Substitutions in a nanobody against a Rhodococcus TfoX domain protein

The target, a TfoX N-terminal domain-containing protein from an unclassified Rhodococcus: MAYDELLADRVRDILTDQESLREHKMFGGLAFLVRDKMVVCVGTGSRALLVRVDGVREPEYLQREGAHHAVMGRDRSMGEGWITVDADALANDTALEFWVAAALAYNASRAG

The starting nanobody (VHH): EVQLVESGGGLVQAGGSLRLSCVASGITISGDSMAWYRQPPGNERDWVATIFPRSTSYADSVKGRFTVSRDNAKNTLYLQMNSLEPEDTATYYCWDMDKGIWGQGTLVTVSS

Modelled complex:
Amino acid sequence: MAYDELLADRVRDILTDQESLREHKMFGGLAFLVRDKMVVCVGTGSRALLVRVDGVREPEYLQREGAHHAVMGRDRSMGEGWITVDADALANDTALEFWVAAALAYNASRAG
Amino acid sequence: EVQLVESGGGLVQAGGSLRLSCVASGITISGDSMAWYRQPPGNERDWVATIFPRSTSYADSVKGRFTVSRDNAKNTLYLQMNSLEPEDTATYYCWDMDKGIWGQGTLVTVSS
Repeated sequence: MAYDELLADRVRDILTDQESLREHKMFGGLAFLVRDKMVVCVGTGSRALLVRVDGVREPEYLQREGAHHAVMGRDRSMGEGWITVDADALANDTALEFWVAAALAYNASRAG
Repeated sequence: EVQLVESGGGLVQAGGSLRLSCVASGITISGDSMAWYRQPPGNERDWVATIFPRSTSYADSVKGRFTVSRDNAKNTLYLQMNSLEPEDTATYYCWDMDKGIWGQGTLVTVSS
């Protein structure tokens, strides 16, 4: 199990203010959980970030550079609201901040 | 203590039925993506079924015979297994995809 440590550090910096933040190895990478639910998971290679978002907004999110519907294993869909983002699309901090914010928004909506 | 505990496994004749339960404690599973996996003796863990907030998905080998469901009031995930075959023999595990928590497993043995 491996993950991109530099990307993980960038994610950690964005999430530093979340009170119930914890890190957990999941999906073959390092997941960041807020209020005990995954928001993002940092992996390796070209599909560097797994993002948990509102499935209703998934078609909108899939229009963004480097976004793909998440699959597990060879081709098994993870279902609506699971998106992977290519490493190339996360080079600038604004793009990474967008995805983390999208995940946090969905996380907050499940708080009730 | 946070945990998922499977039950309902046992010995059953081919053609029979079993209902597996996965009871969550210390967490609420409502709204999570939840899955059943199974590990046949001497083999790798295989995906069986997933329940999403608004849909379900099944492996081809169990489609039409197995049904995944959940009862939010009992904080419990179910797997109804009908028309069981010897190749369904395995240890069955539940998994909370949003929280990264696995159960301990329950053994199902299907005799010919």

The site on the target spans strands carrying His24, Met26, Lys37, Met38, Arg52 and Trp82, a loop from Met72 to Glu80, and a helix bearing Arg110. Residues are numbered sequentially along each chain, not by an antibody scheme.

All structures and outcomes here are computed predictions, not laboratory measurements. Each design makes one substitution in the parent, the best nanobody so far, and is compared with it. The parent changes only where stated.

1. Problem: CDR2 Phe52 rests against target Met78 and Gly79. What does Phe52→Tyr do? Solution: It is predicted to weaken binding greatly, and no reliable pose emerges. The added hydroxyl may be hard to accommodate against the target's loop.

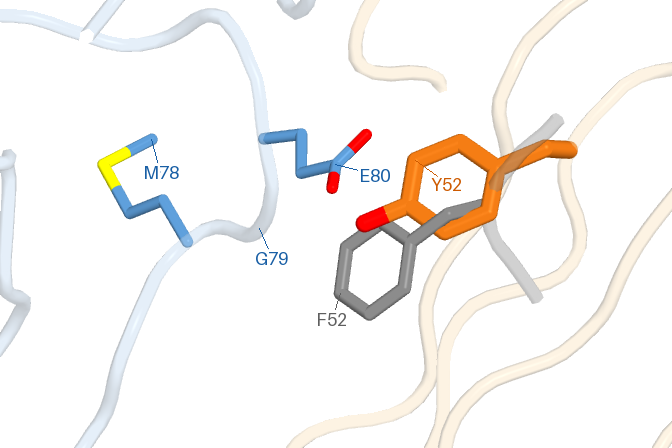
Phe52→Tyr, with the old side chain gray, the new one orange, and target Met78, Gly79 and Glu80 blue. Only one of the repeated predictions is pictured each time, with dashes for its possible hydrogen bonds; the text counts only contacts that most of the models share.

2. Problem: CDR2 Arg54 forms a salt bridge with target Glu80. What follows the charge reversal Arg54→Asp? Solution: Predicted binding is about unchanged. The nanobody sits differently, with Asp54 grazing target Arg76 and Ser77, so the salt bridge appears dispensable.

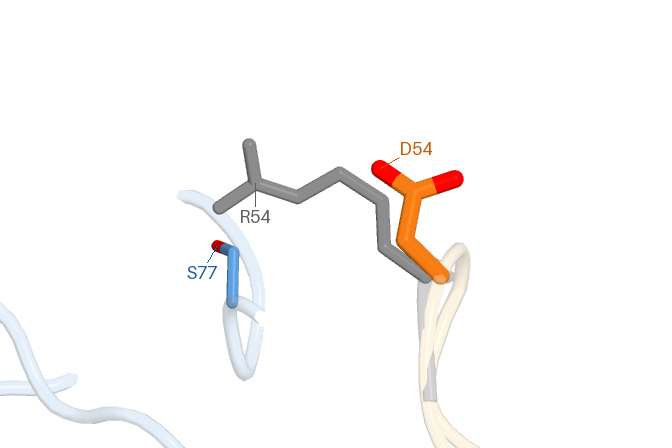
Arg54→Asp near target Ser77, with the parent laid onto the new pose.

3. Problem: The backbone of CDR3 Gly100 hydrogen-bonds to target His24. How does Gly100→Glu fare? Solution: The design is far less likely to bind, by the model, which cannot place it confidently. A charge may be unwelcome beside the target's nonpolar Met26.

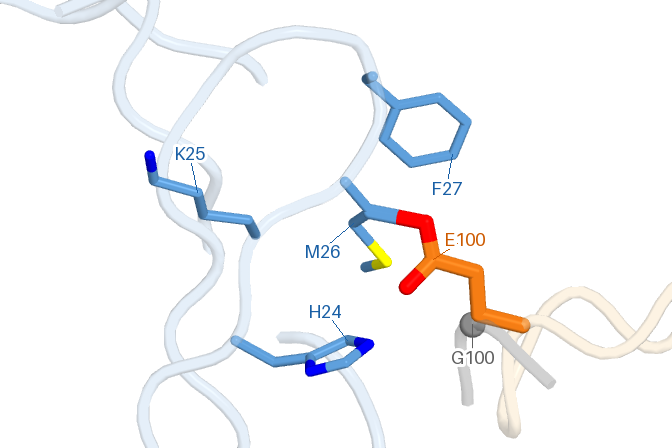
Gly100→Glu with target His24, Lys25, Met26 and Phe27.

4. Problem: CDR3 Asp98 forms salt bridges with target Arg52 and Arg110, lies against target Trp82, and hydrogen-bonds backbone to backbone with target Met38. What does Asp98→Met do? Solution: It is predicted to destabilize the complex severely, leaving the pose uncertain. The likely cause is that neutral methionine cannot balance the two arginines.

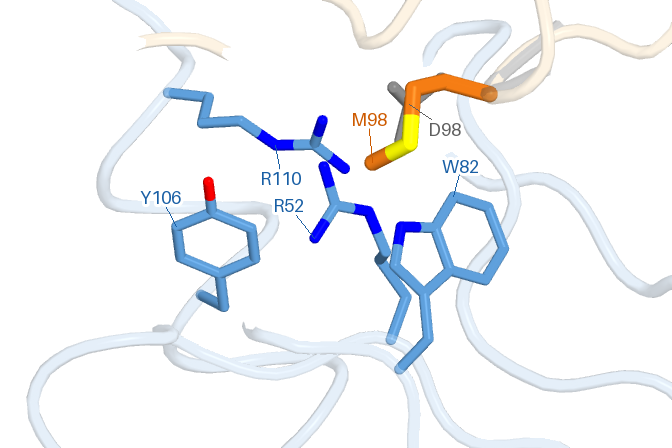
Asp98→Met laid onto the parent's pose, with target Arg52, Trp82, Tyr106 and Arg110.

5. Problem: Asp98→Trp puts an aromatic ring where the aspartate meets those arginines and target Trp82. What happens? Solution: This is predicted to impair binding greatly. No dependable pose results, suggesting that extra ring surface cannot replace the salt bridges.

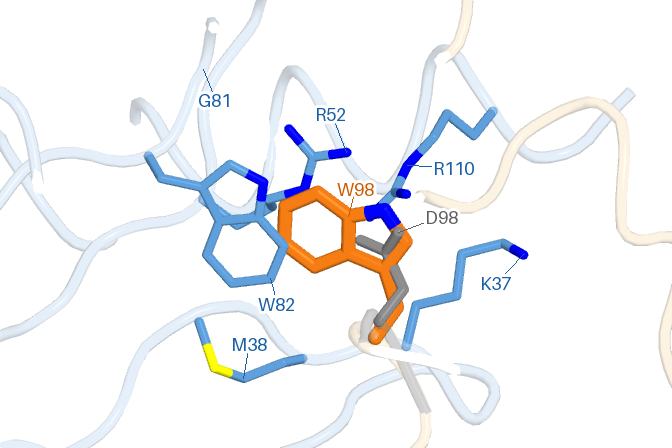
Asp98→Trp laid onto the parent's pose, with target Lys37, Met38, Arg52, Trp82 and Arg110.

6. Problem: CDR1 Ser33 lightly brushes target Arg52 and Trp82. What comes of Ser33→Thr? Solution: The design is about as likely to bind as its parent, by the model. In a different pose, Thr33 leans on target Trp82. One extra methyl group seems to fit without bringing a net gain.

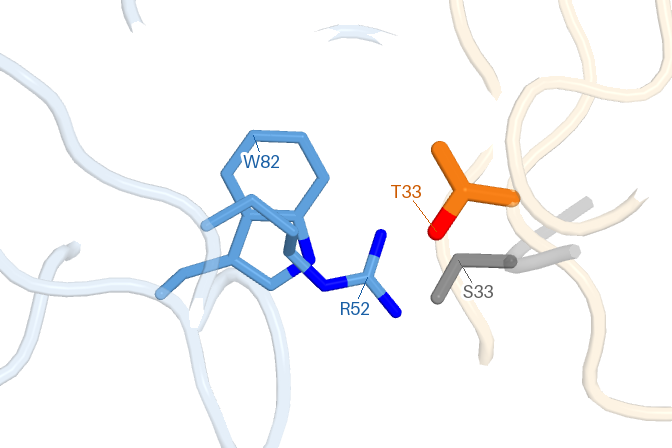
Ser33→Thr with target Arg52 and Trp82.

7. Problem: Gly100→Arg adds a positive side chain where the nanobody's backbone bonds to target His24. What is the effect? Solution: It is predicted to weaken binding sharply, with no convincing pose. Since glutamate fares similarly, the trouble may be a long, charged side chain of either sign.

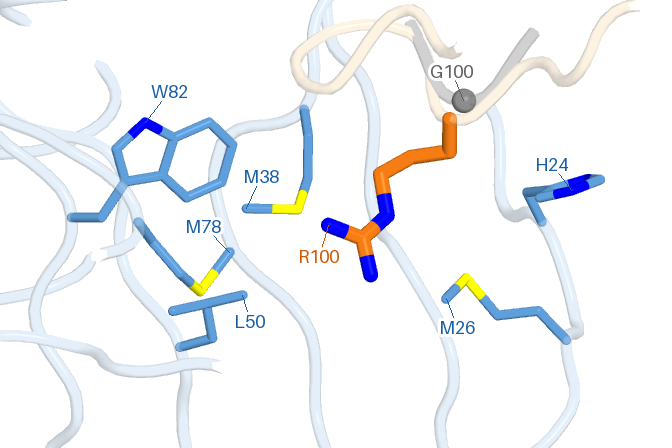
Gly100→Arg with target His24, Met26, Met38, Leu50, Met78 and Trp82.

8. Problem: CDR3 Met97 lies against target Trp82. How does Met97→Ala fare? Solution: It is predicted to destabilize the complex greatly, and the pose is unresolved. Alanine is probably too short to cover the tryptophan ring.

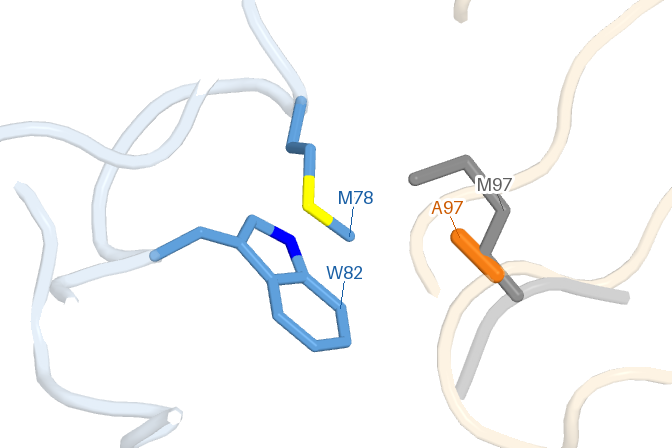
Met97→Ala with target Met78 and Trp82.

9. Problem: Ser33→Ile places a hydrophobic group where serine just reaches target Arg52 and Trp82. What follows? Solution: By the model, this design is much less likely to bind. It has no trustworthy pose. Threonine is also branched and is tolerated, so isoleucine's greater bulk or missing hydroxyl may be responsible.

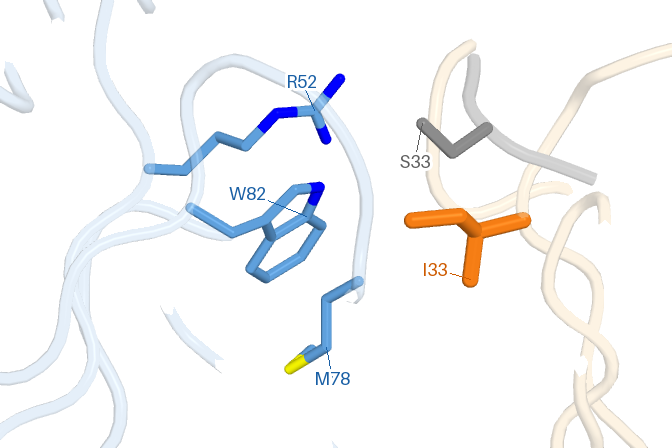
Ser33→Ile with target Arg52, Met78 and Trp82.

10. Problem: Met97→Leu exchanges the side chain on target Trp82 for a hydrophobic one of similar size. What changes? Solution: The substitution is predicted to impair binding severely, leaving no clear placement. Taken with alanine, this suggests that methionine's reach and unbranched flexibility matter beyond hydrophobicity alone.

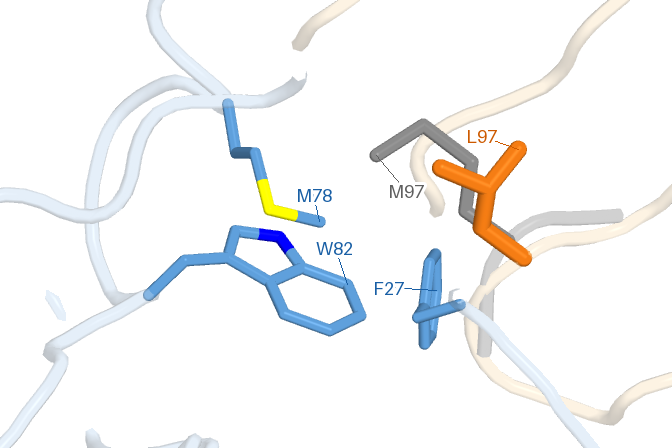
Met97→Leu with target Phe27, Met78 and Trp82.

11. Problem: What does Ser33→Trp make of serine's faint contact with target Arg52 and Trp82? Solution: It is predicted to weaken binding greatly. The model settles on no reliable arrangement, consistent with a position that wants a small, hydroxyl-bearing residue.

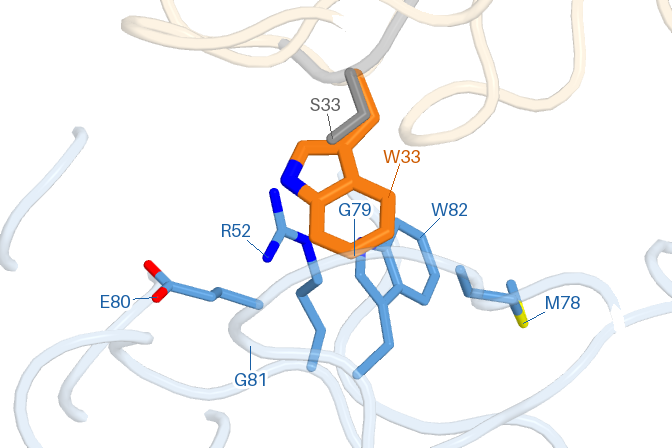
Ser33→Trp laid onto the parent's pose, with target Arg52 and Met78 through Trp82.

12. Problem: CDR3 Lys99 sits near target Lys37, another positive residue. How does Lys99→Arg fare? Solution: It is predicted to strengthen binding, and this design becomes the parent. The like charges remain close, but Arg99 now presses against target Lys37. Its broad guanidinium group probably offers more contact surface and a more diffuse charge.

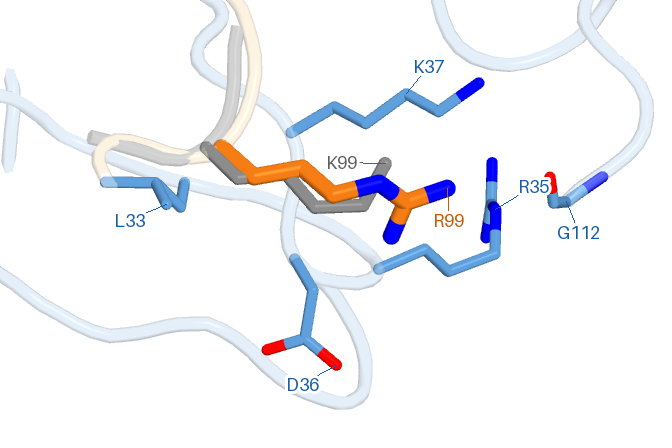
Lys99→Arg with target Leu33, Arg35, Asp36 and Lys37.

13. Problem: In the new parent, Asp98 still bridges target Arg52 and Arg110. What does Asp98→Asn do? Solution: It is predicted to destabilize the complex severely, and the pose becomes uncertain. Asparagine keeps nearly the same shape, which points to the negative charge as the key feature.

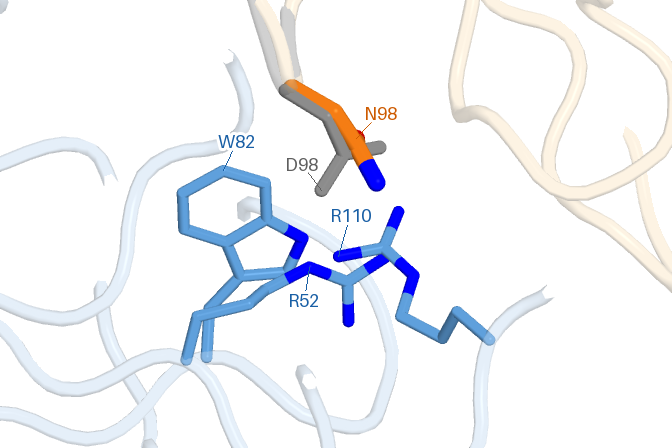
Asp98→Asn laid onto the parent's pose, with target Arg52, Trp82 and Arg110.

14. Problem: Asp98→Trp again replaces the partner of target Arg52 and Arg110, now beside the nanobody's Arg99. What results? Solution: The design is far less likely to bind, by the model, and lacks a dependable pose. The new neighbour apparently cannot compensate for the lost charge.

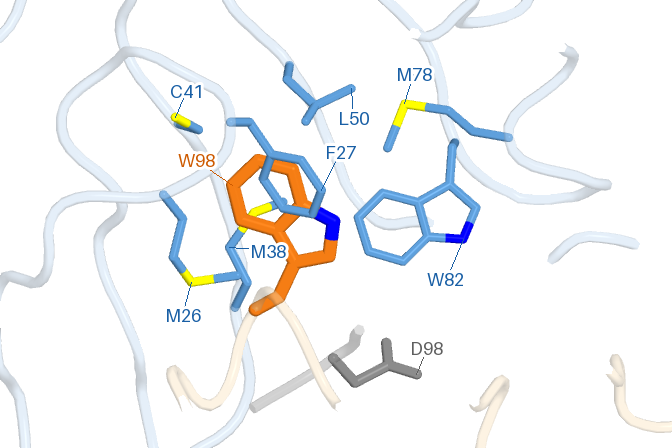
Asp98→Trp laid onto the parent's pose, with target Met26, Phe27, Met38, Met78 and Trp82.

15. Problem: Gly100 meets target His24 through a backbone hydrogen bond. What comes of Gly100→Val? Solution: It is predicted to improve binding and joins Arg99 in the parent. Val100 nestles against target His24 and Met26, a patch that plausibly suits a compact nonpolar group. The pose shifts, so that nanobody Ser33 touches and hydrogen-bonds to target Trp82, and framework Asp46 forms a salt bridge with target Arg74. Nanobody Trp47, Phe52 and Trp95 leave target Arg76, Met78 and Phe27, respectively.

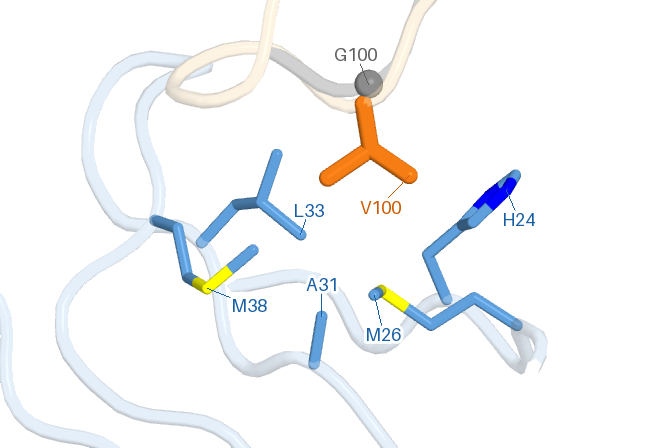
Gly100→Val with target His24, Met26, Ala31, Leu33 and Met38.

16. Problem: CDR2 Thr50 only skims target Met72. What does Thr50→Ile do? Solution: It is predicted to impair binding greatly. Ile50 does pack against target Met72, and nanobody Trp47 and Phe52 regain target Arg76 and Met78. However, Trp47 leaves target Gly73 and Ser77, and nanobody Ser55 loses its backbone hydrogen bond to target Glu80. The added bulk may disturb the fit along this loop.

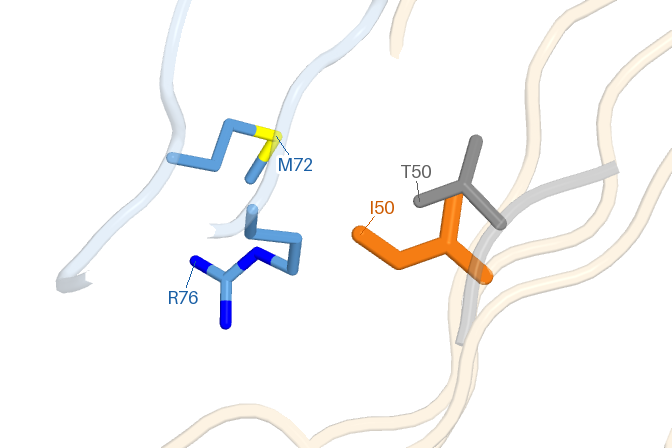
Thr50→Ile with target Met72 and Arg76.

17. Problem: The parent's Phe52 now contacts target Met72, Gly79, Glu80 and Trp82. How does Phe52→Leu fare? Solution: Predicted binding stays about level. Leucine keeps only target Gly79 and Glu80, and the bonds that nanobody Ser33 and Asp46 gained in design 15 disappear. New packing by nanobody Trp47 on target Arg76, and by nanobody Met97 on target Met78, may offset the losses.

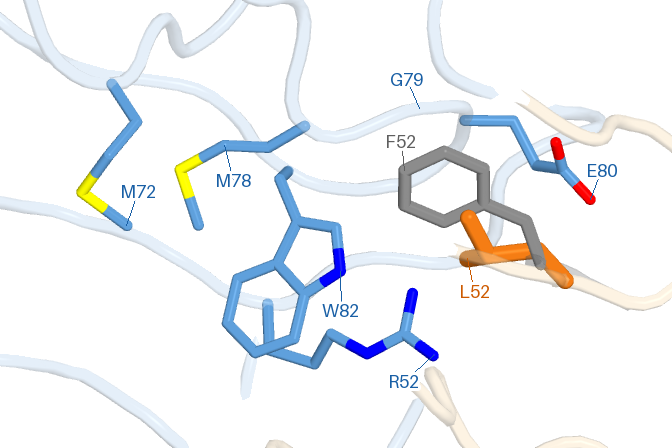
Phe52→Leu with target Arg52, Met72, Met78, Gly79, Glu80 and Trp82.

18. Problem: CDR2 Ser55 hydrogen-bonds to target Glu80 through both backbone and side chain. What follows Ser55→Gly? Solution: The design is less likely to bind, by the model. Gly55 makes no lasting target contact, neighbouring packing rearranges, and nanobody Asp46 loses its salt bridge. Removing the hydroxyl and loosening the backbone probably weakens this anchor.

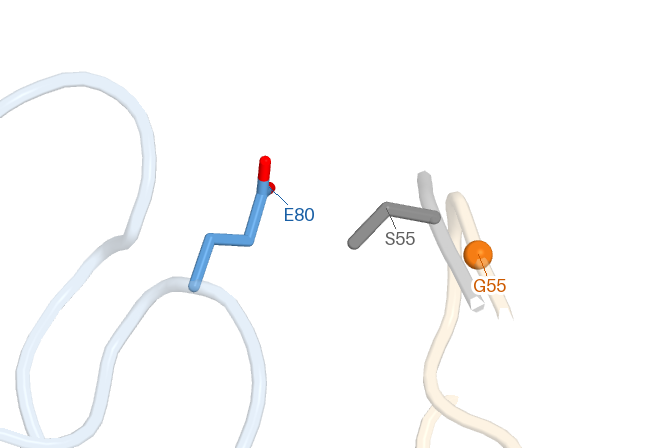
Ser55→Gly with target Glu80.

19. Problem: Arg99 lies against target Lys37. What does Arg99→Lys do now that the nanobody carries Val100? Solution: The reversal is predicted to weaken binding greatly. Lys99 loses the packing but stays near the like charge. Nanobody Asp32 also loses its salt bridge to target Lys37, and nanobody Asp60 its hold on target Asp75, so arginine may support the wider pose.

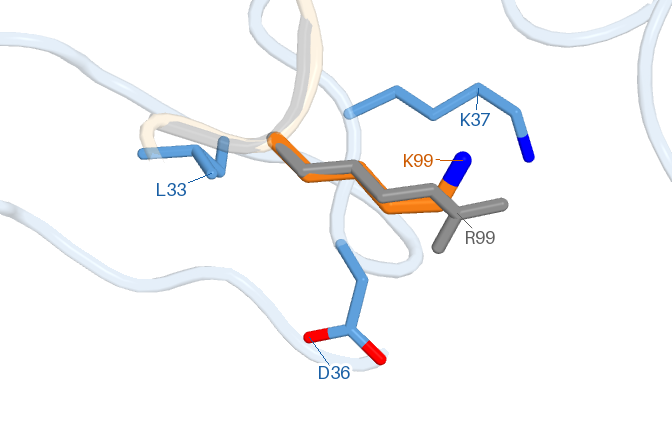
Arg99→Lys with target Leu33, Asp36 and Lys37.

The best design carries Lys99→Arg/Gly100→Val. By the model, it is far more likely to bind than the starting nanobody, and its interface is confidently predicted.

Its sequence: EVQLVESGGGLVQAGGSLRLSCVASGITISGDSMAWYRQPPGNERDWVATIFPRSTSYADSVKGRFTVSRDNAKNTLYLQMNSLEPEDTATYYCWDMDRVIWGQGTLVTVSS

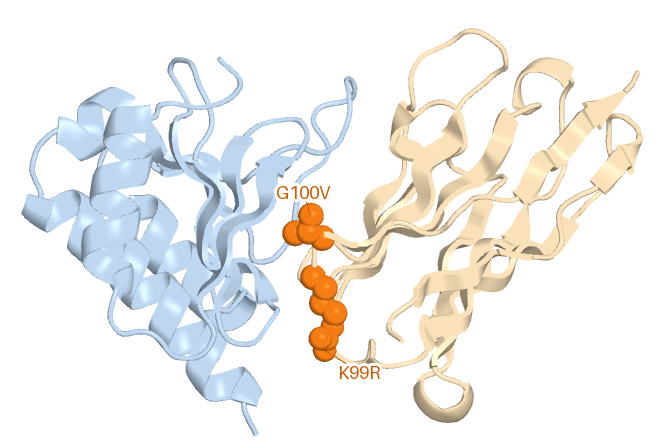
The final complex, with the target pale blue, the nanobody pale orange, and the Lys99→Arg/Gly100→Val side chains as orange spheres.

Against this target, the predictions favor an interface built on four consecutive CDR3 residues. Flexible Met97 covers target Met72 and Trp82, while negative Asp98 pairs with target Arg52 and Arg110. Arg99 packs against target Lys37, and compact, nonpolar Val100 meets target His24 and Met26.

Around this core, the predictions favor a small hydroxyl residue at nanobody position 33, threonine at 50, phenylalanine or leucine at 52, and serine at 55 to hydrogen-bond with target Glu80. Position 54 tolerates a charge reversal, at least in the starting design.

They disfavor removing the charge at nanobody position 98, shortening or branching the side chain at 97, and returning to lysine at 99. Bulky hydrophobic residues at 33 or 50, tyrosine at 52 and glycine at 55 also fare poorly. So do long, charged residues at 100, although these are tested only beside Lys99, and valine only beside Arg99.